The target is an RNase H type-1 domain-containing protein from Brassiceae, and the sequence shown may be one domain of it.

Target sequence: MYTDAAWNASIGCAGLGWIIDDTTSSSSSYSATAIFVKSPLFAETLAMRRAMTSAIDKGITSLLILSDSQILIKLLNTRGRKLEIAGLLNDIYLLSNAFNAIQFKFIPTEYNDRADSVAKQALYIMS

Starting minibinder: NRLREEILRLARTQDPTHQKFLEAFLEQYENSSDKQFVIEKHADYLLRHPSLLRKLGEIFMSN

Predicted complex (target, then binder):
């Protein structure tokens, strides 16, 4: 599963995007919007939470989540804290208990184009 | 306090429908332990009213 967010600082809005790859033959894309978003890190964390609830609703029990946010992935893998996103991090930790297996991995931005495109399209629709 | 005062000031300048919305939103927002959930619950209305969304967003971004 790939996640990304597109943030517009001037209006405090974000497009959230996530991609579910089954195996090699099938892929689904999803999006949402968010308001009153104060930072790109907050936007990325919202996208991750939405992607996890989407996966749970689809009955996925083993999940690999990929993000191009180094800060977020490091926080999740170390069970770190950051006041800016503390509530969202707590939500993600609780949601993790619904999975039999879950991993959070960093990927470079050039590998995340599909999620980025979906997030940007969602943000564009808000105009 | 500051957030509350600014939202109430904004509400007084709005038509009755927007004023009622802002007052209900503020009450739920202040009383919730999950502020993000309250924002998400009320987002659809704000997205349909871009001028109100922008004005309320300016209040949030400055606090």
């Amino acid at each position: 599963m790939y996640t990304d967010a597109a943030w517009n600082a001037s209006i405090g809005c974000a497009g959230l995007g996530w991609i579910i790859d089954d195996t090699t033959s099938s892929s689904s894309s999803y999006s949402a919007t968010a308001i009153f978003v104060k930072s790109p890190l907050f936007a990325e964390t919202l996208a991750m939470r939405r992607a996890m609830t989407s996966a749970i609703d689809k009955g996925i029990t083993s999940l690999l989540i990929l993000s191009d946010s180094q800060i977020l992935i490091k926080l999740l893998n170390t069970r770190g804290r950051k006041l800016e996103i503390a509530g969202l991090l707590n939500d993600i930790y609780l949601l993790s208990n619904a999975f039999n297996a879950i991993q959070f991995k960093f990927i470079p931005t050039e590998y995340n184009d599909r999620a980025d495109s979906v997030a940007k399209q969602a943000l564009y629709i808000m105009s | 306090n500051r957030l509350r005062e600014e939202i109430l000031r904004l509400a007084r300048t709005q038509d009755p429908t927007h004023q009622k919305f802002l007052e209900a939103f503020l009450e739920q927002y202040e009383n919730s332990s999950d502020k993000q959930f309250v924002i998400e619950k009320h987002a659809d209305y704000l997205l349909r009213h871009p001028s109100l969304l922008r004005k309320l967003g300016e209040i949030f971004m400055s606090n």

None of these binders has been made or assayed, and every structure and binding effect described here is a prediction.

## Trial 1: E40→K and L56→R

The binder mutations E40→K and L56→R together lower predicted affinity. In the starting design, E40 on helix 3 forms a salt bridge with target R49, and L56 on helix 4 rests against target F36. The variant cannot be placed reliably on the target, so its contacts are unknown. Lysine would face R49 with a like charge, and arginine would bring a charge to a hydrophobic contact. Either could be responsible, and the starting design remains the working design.

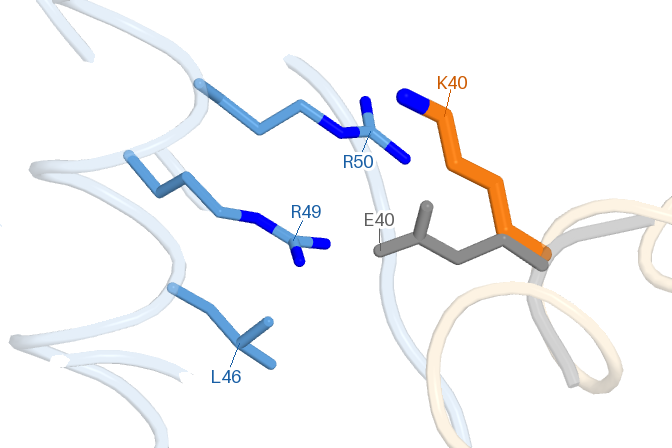
E40→K near target L46, R49 and R50, with the variant overlaid on the earlier design's pose; in all close-ups the old side chain is gray, the new one orange and the target's residues blue. Throughout, dashed lines are the polar contacts of just the one model drawn; the text counts only contacts that most of the models share.

## Trial 2: F25→Y and L56→P

The calculation disfavors the pairing of F25→Y with L56→P. Binder F25, on helix 2, only grazes target F36, while binder L56 lies against that same ring. No dependable binding mode emerges for the variant. Proline lacks the backbone NH that a helix uses for hydrogen bonding, so it may distort helix 4 as well as remove the leucine contact. The effect of the tyrosine's added hydroxyl cannot be separated from this, and neither mutation is kept.

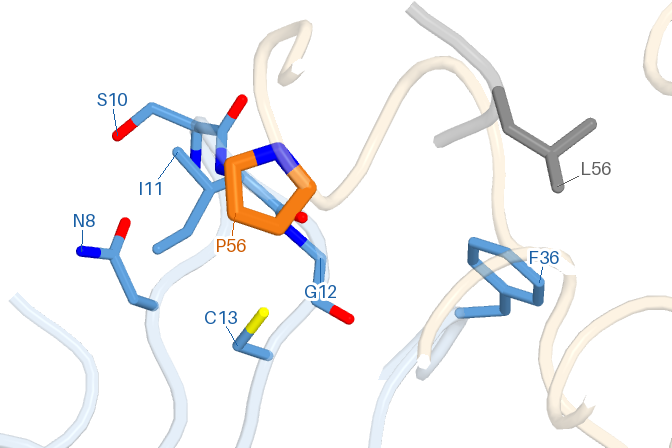
L56→P, superposed on the earlier design's pose, with target N8, S10, I11, G12, C13 and F36.

## Trial 3: R54→K

With R54→K, predicted affinity is essentially unchanged. Neither side chain at this helix 4 position makes a lasting contact with the target. The swap keeps a long, positively charged residue where the interface seems to ask little of it. The working design retains R54.

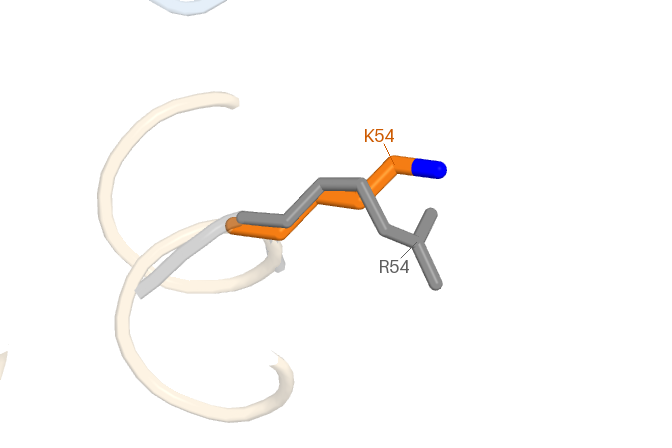
R54→K, with no target residue near enough to be drawn.

## Trial 4: F60→S

Predicted affinity falls with F60→S. Binder F60, on helix 4, sits against target F36, and with serine in its place the model no longer settles on a pose. A small polar side chain cannot cover the surface that a phenyl ring does, so the likely cost is lost hydrophobic packing around F36. F60 stays.

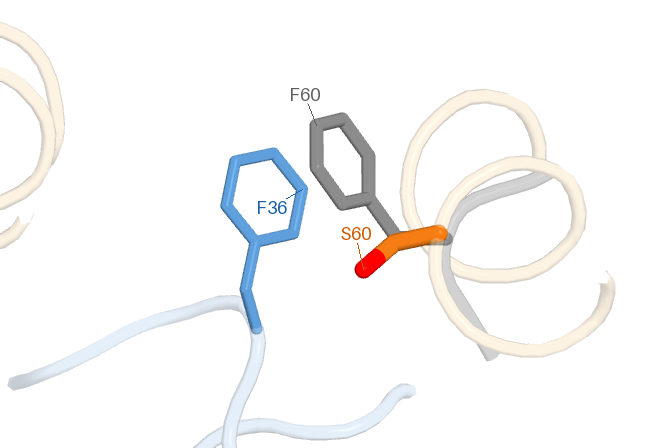
F60→S beside target F36.

## Trial 5: L56→M

L56→M is favored by the calculation. Methionine lies against target F36 just as leucine does, so the gain does not come from a new partner. It is similarly hydrophobic but unbranched and more flexible, and its sulfur can interact well with aromatic rings. A closer fit to F36 is a plausible reading, though the contacts alone do not establish it. M56 enters the working design.

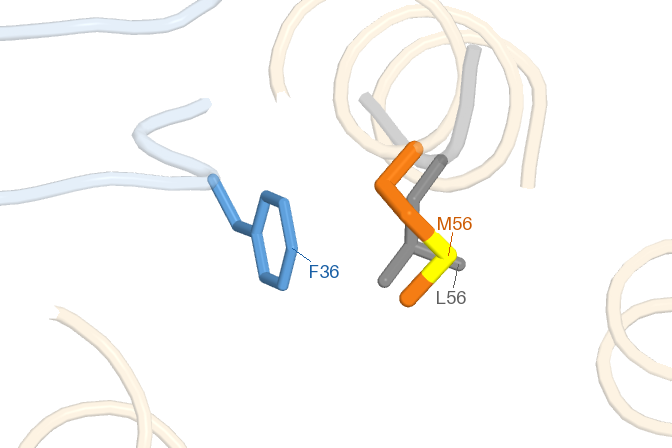
L56→M beside target F36.

## Trial 6: E58→K

Reversing a charge on helix 4 with E58→K raises predicted affinity. The glutamate has no persistent target contact, whereas the lysine just reaches S10 in a target loop. So light a touch does not fully explain the gain, and the longer reach or the altered surface charge may contribute. K58 joins M56 in the working design.

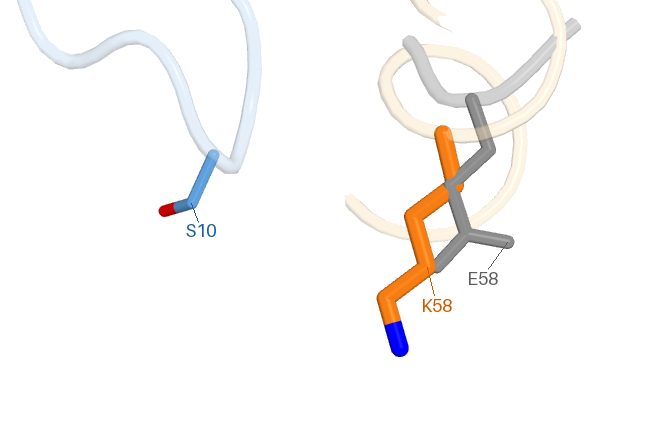
E58→K near target S10.

## Trial 7: E40→R and F60→M

When E40→R is combined with F60→M, predicted affinity falls sharply. Binder position 40 gives up its salt bridge with target R49. The new arginine lies against target R50, with its positive charge close to both R49 and R50. Binder M60 keeps the contact with target F36 that the phenylalanine makes.

The surrounding interface also shifts. Binder D34 takes up a salt bridge with target R49 but comes near the like-charged target D91. Binder Q36 trades target F42 for target L46, and binder M61 loses target A9. Repulsion among the arginines is the most evident suspect, although the methionine may share the cost. Both mutations are dropped.

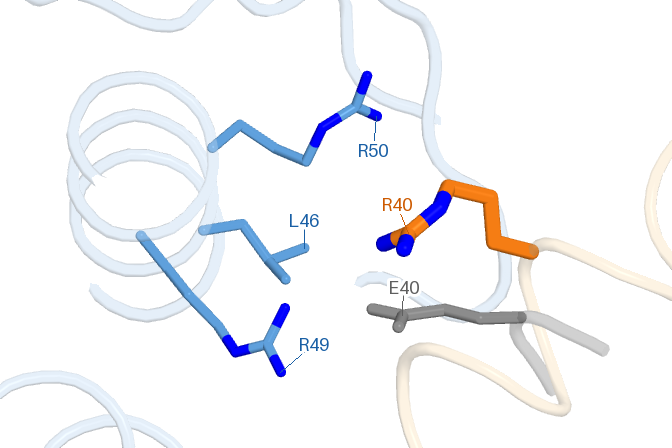
E40→R with target L46, R49 and R50.

## Trial 8: F25→D and Q36→K

The calculation strongly disfavors F25→D together with Q36→K. In the working design, binder F25 brushes target F36, and binder Q36 on helix 3 leans on F42 in a target helix. The variant has no trustworthy docked position. Both mutations put a charge next to an aromatic target residue, and aspartate in place of a large hydrophobic side chain might also unsettle the binder's own fold. Their shares are unknown, and the working design is unchanged.

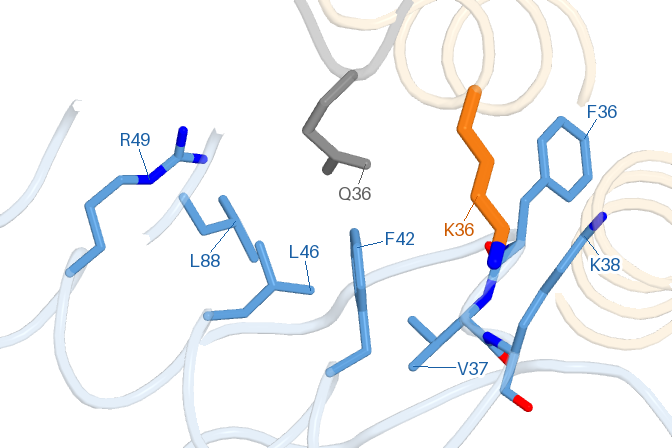
Q36→K, overlaid on the earlier design's pose, with target F36, V37, K38, F42, L46, R49 and L88.

## Trial 9: R54→K

R54→K, now in the background of M56 and K58, leaves predicted affinity about where it is. This time arginine and lysine each make a glancing contact with target I11. As in trial 3, the position appears peripheral and indifferent to which of the two basic residues it holds. R54 is retained.

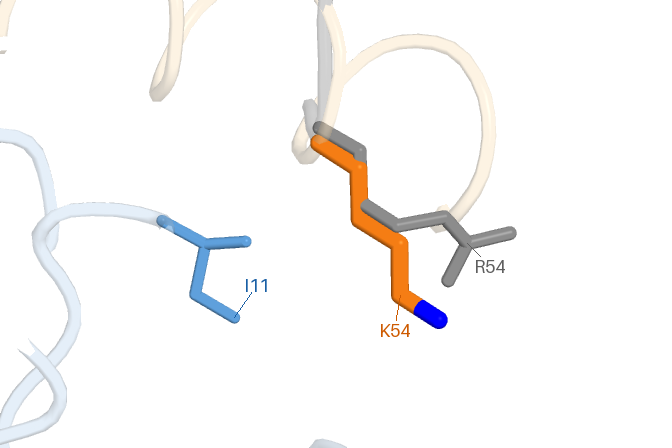
R54→K near target I11.

## Trial 10: L46→R

L46→R brings a steep drop in predicted affinity. Binder L46, on helix 3, nestles against both I35 and F36 of the target, and the arginine variant yields no credible complex. These two hydrophobic side chains offer nothing to balance a charge. Burying a bulky guanidinium group against them would probably mean shedding its water with little in return. The leucine stays.

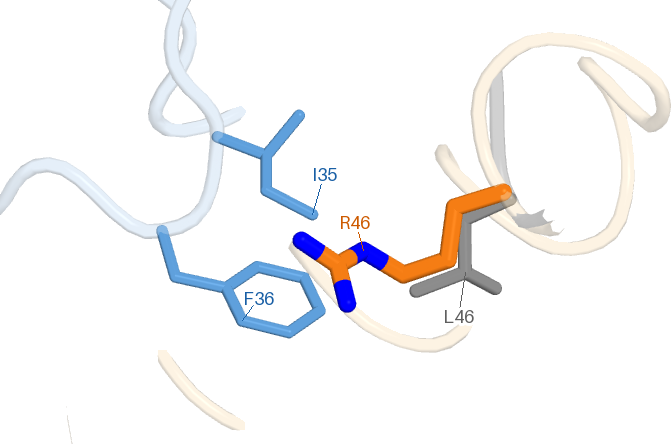
L46→R, superposed on the earlier design's pose, with target I35 and F36.

## Trial 11: F21→I and L47→K

Predicted affinity rises substantially with F21→I and L47→K. Binder position 21, on helix 2, has no sustained target contact before or after. On helix 3, binder L47 touches only target I35. K47 keeps that contact, extends along target T33 and M126, and hydrogen-bonds to T33, including its backbone.

Lysine seems to suit this spot because its hydrocarbon stem can cover I35 while its amino group finds polar partners on the target's strand. Elsewhere, binder F25 and L53 now sit firmly against target F36, and binder K58 against target I11. K47 offers the more visible explanation, but I21 could help by changing how the binder's helices fit together, and neither is tried alone. Both pass into the working design.

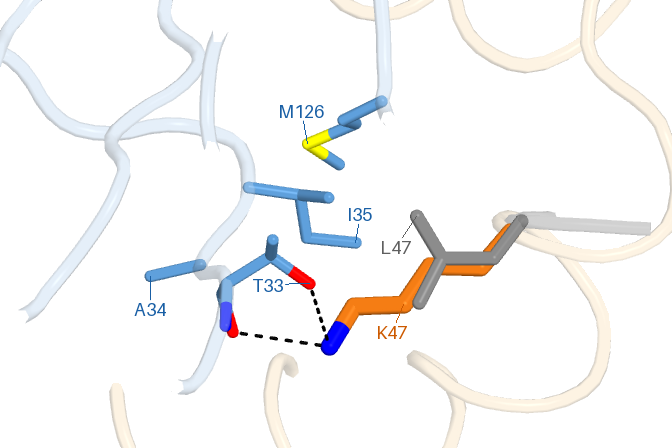
L47→K with target T33, A34, I35 and M126.

## Trial 12: E40→Q

E40→Q is heavily disfavored by the calculation. Glutamine has nearly the shape of glutamate but no charge, and the salt bridge with target R49 disappears with no stable contact to replace it. Helix 4 loosens too: binder L53 loses target F36, and binder K58 and M61 both lose target I11. This single mutation points to the negative charge as the important feature, perhaps because the salt bridge helps hold the whole binder in register. E40 is kept.

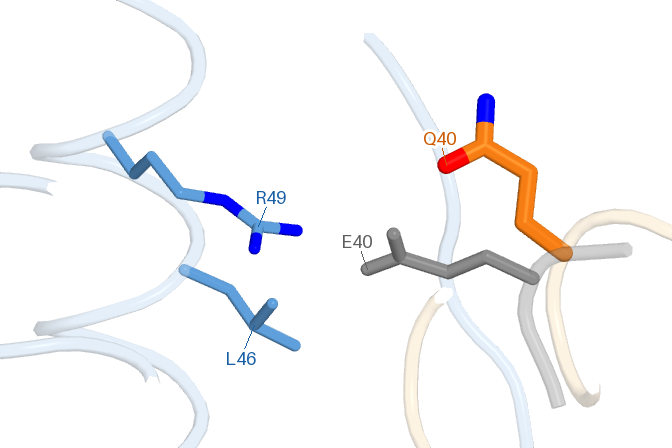
E40→Q with target L46 and R49.

## Trial 13: E40→N

E40→N lowers predicted affinity by a wide margin. The shorter neutral side chain finds no regular partner on the target, so the salt bridge with R49 is again missing, and binder L53 again comes away from target F36. Every replacement tried at position 40, whether neutral or positive, fits the inference that R49 needs an acidic partner here. The working design keeps its glutamate.

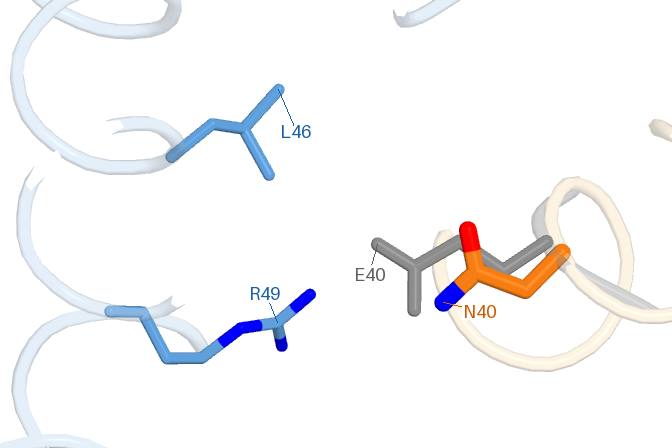
E40→N with target L46 and R49.

## Trial 14: M61→L

A large loss of predicted affinity follows M61→L. Near the end of helix 4, binder M61 reaches among target W7, A9, I11, G12 and K38. Leucine holds on to I11, G12 and K38 but not W7 or A9. Binder L53 also loses target F36, and binder K58 loses target I11. Hydrophobicity alone is apparently not enough, as the shorter, branched leucine seems unable to reach as far into this site. M61 is retained.

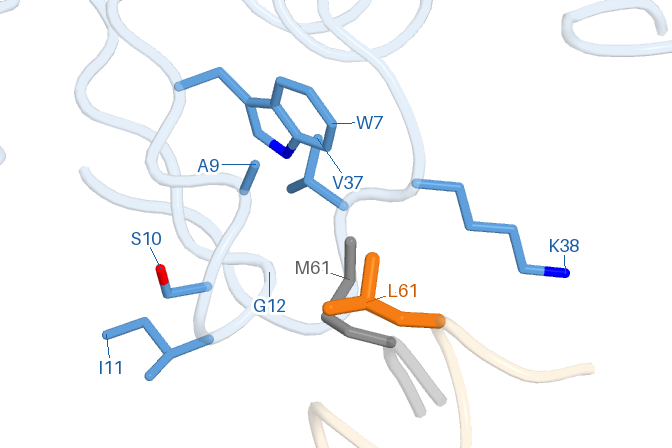
M61→L with target W7, A9, S10, I11, G12, V37 and K38.

## Trial 15: I39→M and F60→Q

The combination of I39→M and F60→Q makes predicted affinity fall markedly. Binder I39, on helix 3, lies across target I35 and F36. Binder F60 covers target F36, and its backbone hydrogen-bonds to target K38. The placement of the variant is too uncertain to show which contacts survive. A polar glutamine replacing the ring echoes the serine of trial 4, but methionine might also fit less well than isoleucine at position 39. Neither mutation is carried forward.

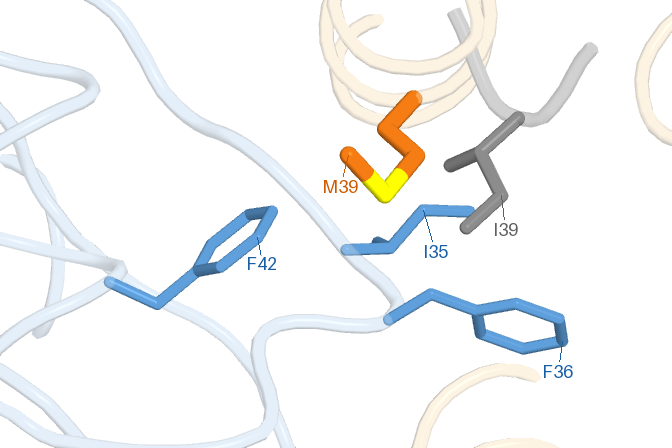
I39→M, overlaid on the earlier design's pose, with target I35, F36 and F42.

## Trial 16: M61→R

M61→R is strongly disfavored by the calculation. It replaces the methionine that fits among target W7, A9, I11, G12 and K38, and no well-defined complex results. Arginine has the length that leucine lacks, but it would bring a bulky charged tip to a largely nonpolar site beside the positive K38. Taken with trial 14, this suggests that the site needs a side chain that is long, slender and uncharged. M61 stays.

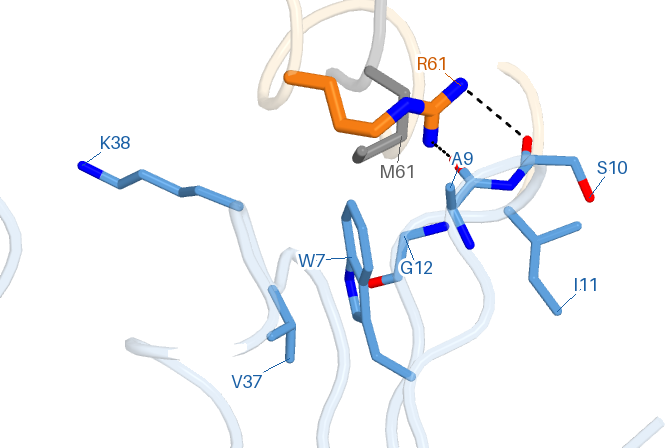
M61→R, superposed on the earlier design's pose, with target W7, A9, S10, I11, G12, V37 and K38.

## The resulting design

The best design overall is the working design from trial 11, which carries F21→I, L47→K, L56→M and E58→K. Its predicted affinity is far above that of the starting design, and its interface is modelled with confidence.

Final minibinder: NRLREEILRLARTQDPTHQKILEAFLEQYENSSDKQFVIEKHADYLKRHPSLLRKMGKIFMSN

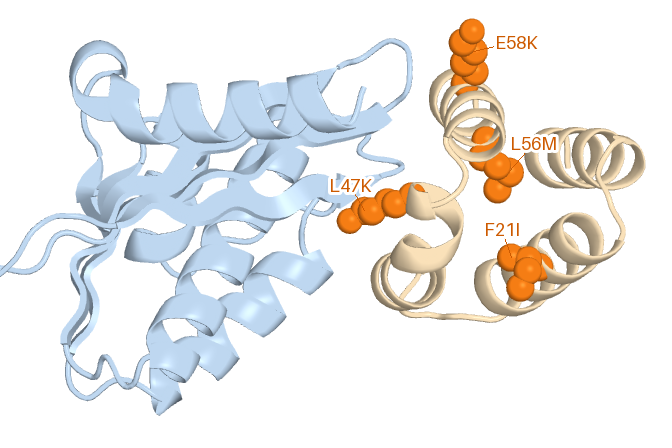
The whole final complex, with the target in pale blue, the binder in pale orange and the side chains that differ from the start as orange spheres.

## What this target wants from a binder

The predictions favor a hydrophobic face wrapped around target I35 and F36. Binder I39, L46 and L53 touch both residues, A43 meets I35, and F25, M56 and F60 gather on F36. Methionine is preferred to leucine at position 56, and phenylalanine is the best of the residues tried at position 60. Next to this patch, the calculation favors methionine at binder position 61, reaching to target W7 and A9.

Around that core, the predictions favor specific polar groups. Binder position 40 needs a negative charge facing target R49, which glutamate supplies. Lysine at 47 spans target I35 and hydrogen-bonds to T33, although its predicted benefit is seen only together with I21. Lysine is preferred to glutamate at 58, near target S10 and I11, while position 54 accepts arginine or lysine. Binder Q36 rests on target F42, but its role is never examined alone.

The calculation argues against neutralizing or reversing the charge at binder position 40, putting arginine at 46 or 61, shortening 61 to leucine, and replacing the ring at 60 with a small polar residue. Proline or arginine at 56, aspartate at 25, lysine at 36, methionine at 39, and methionine or glutamine at 60 appear only in disfavored pairs, so they call for caution without being individually ruled out.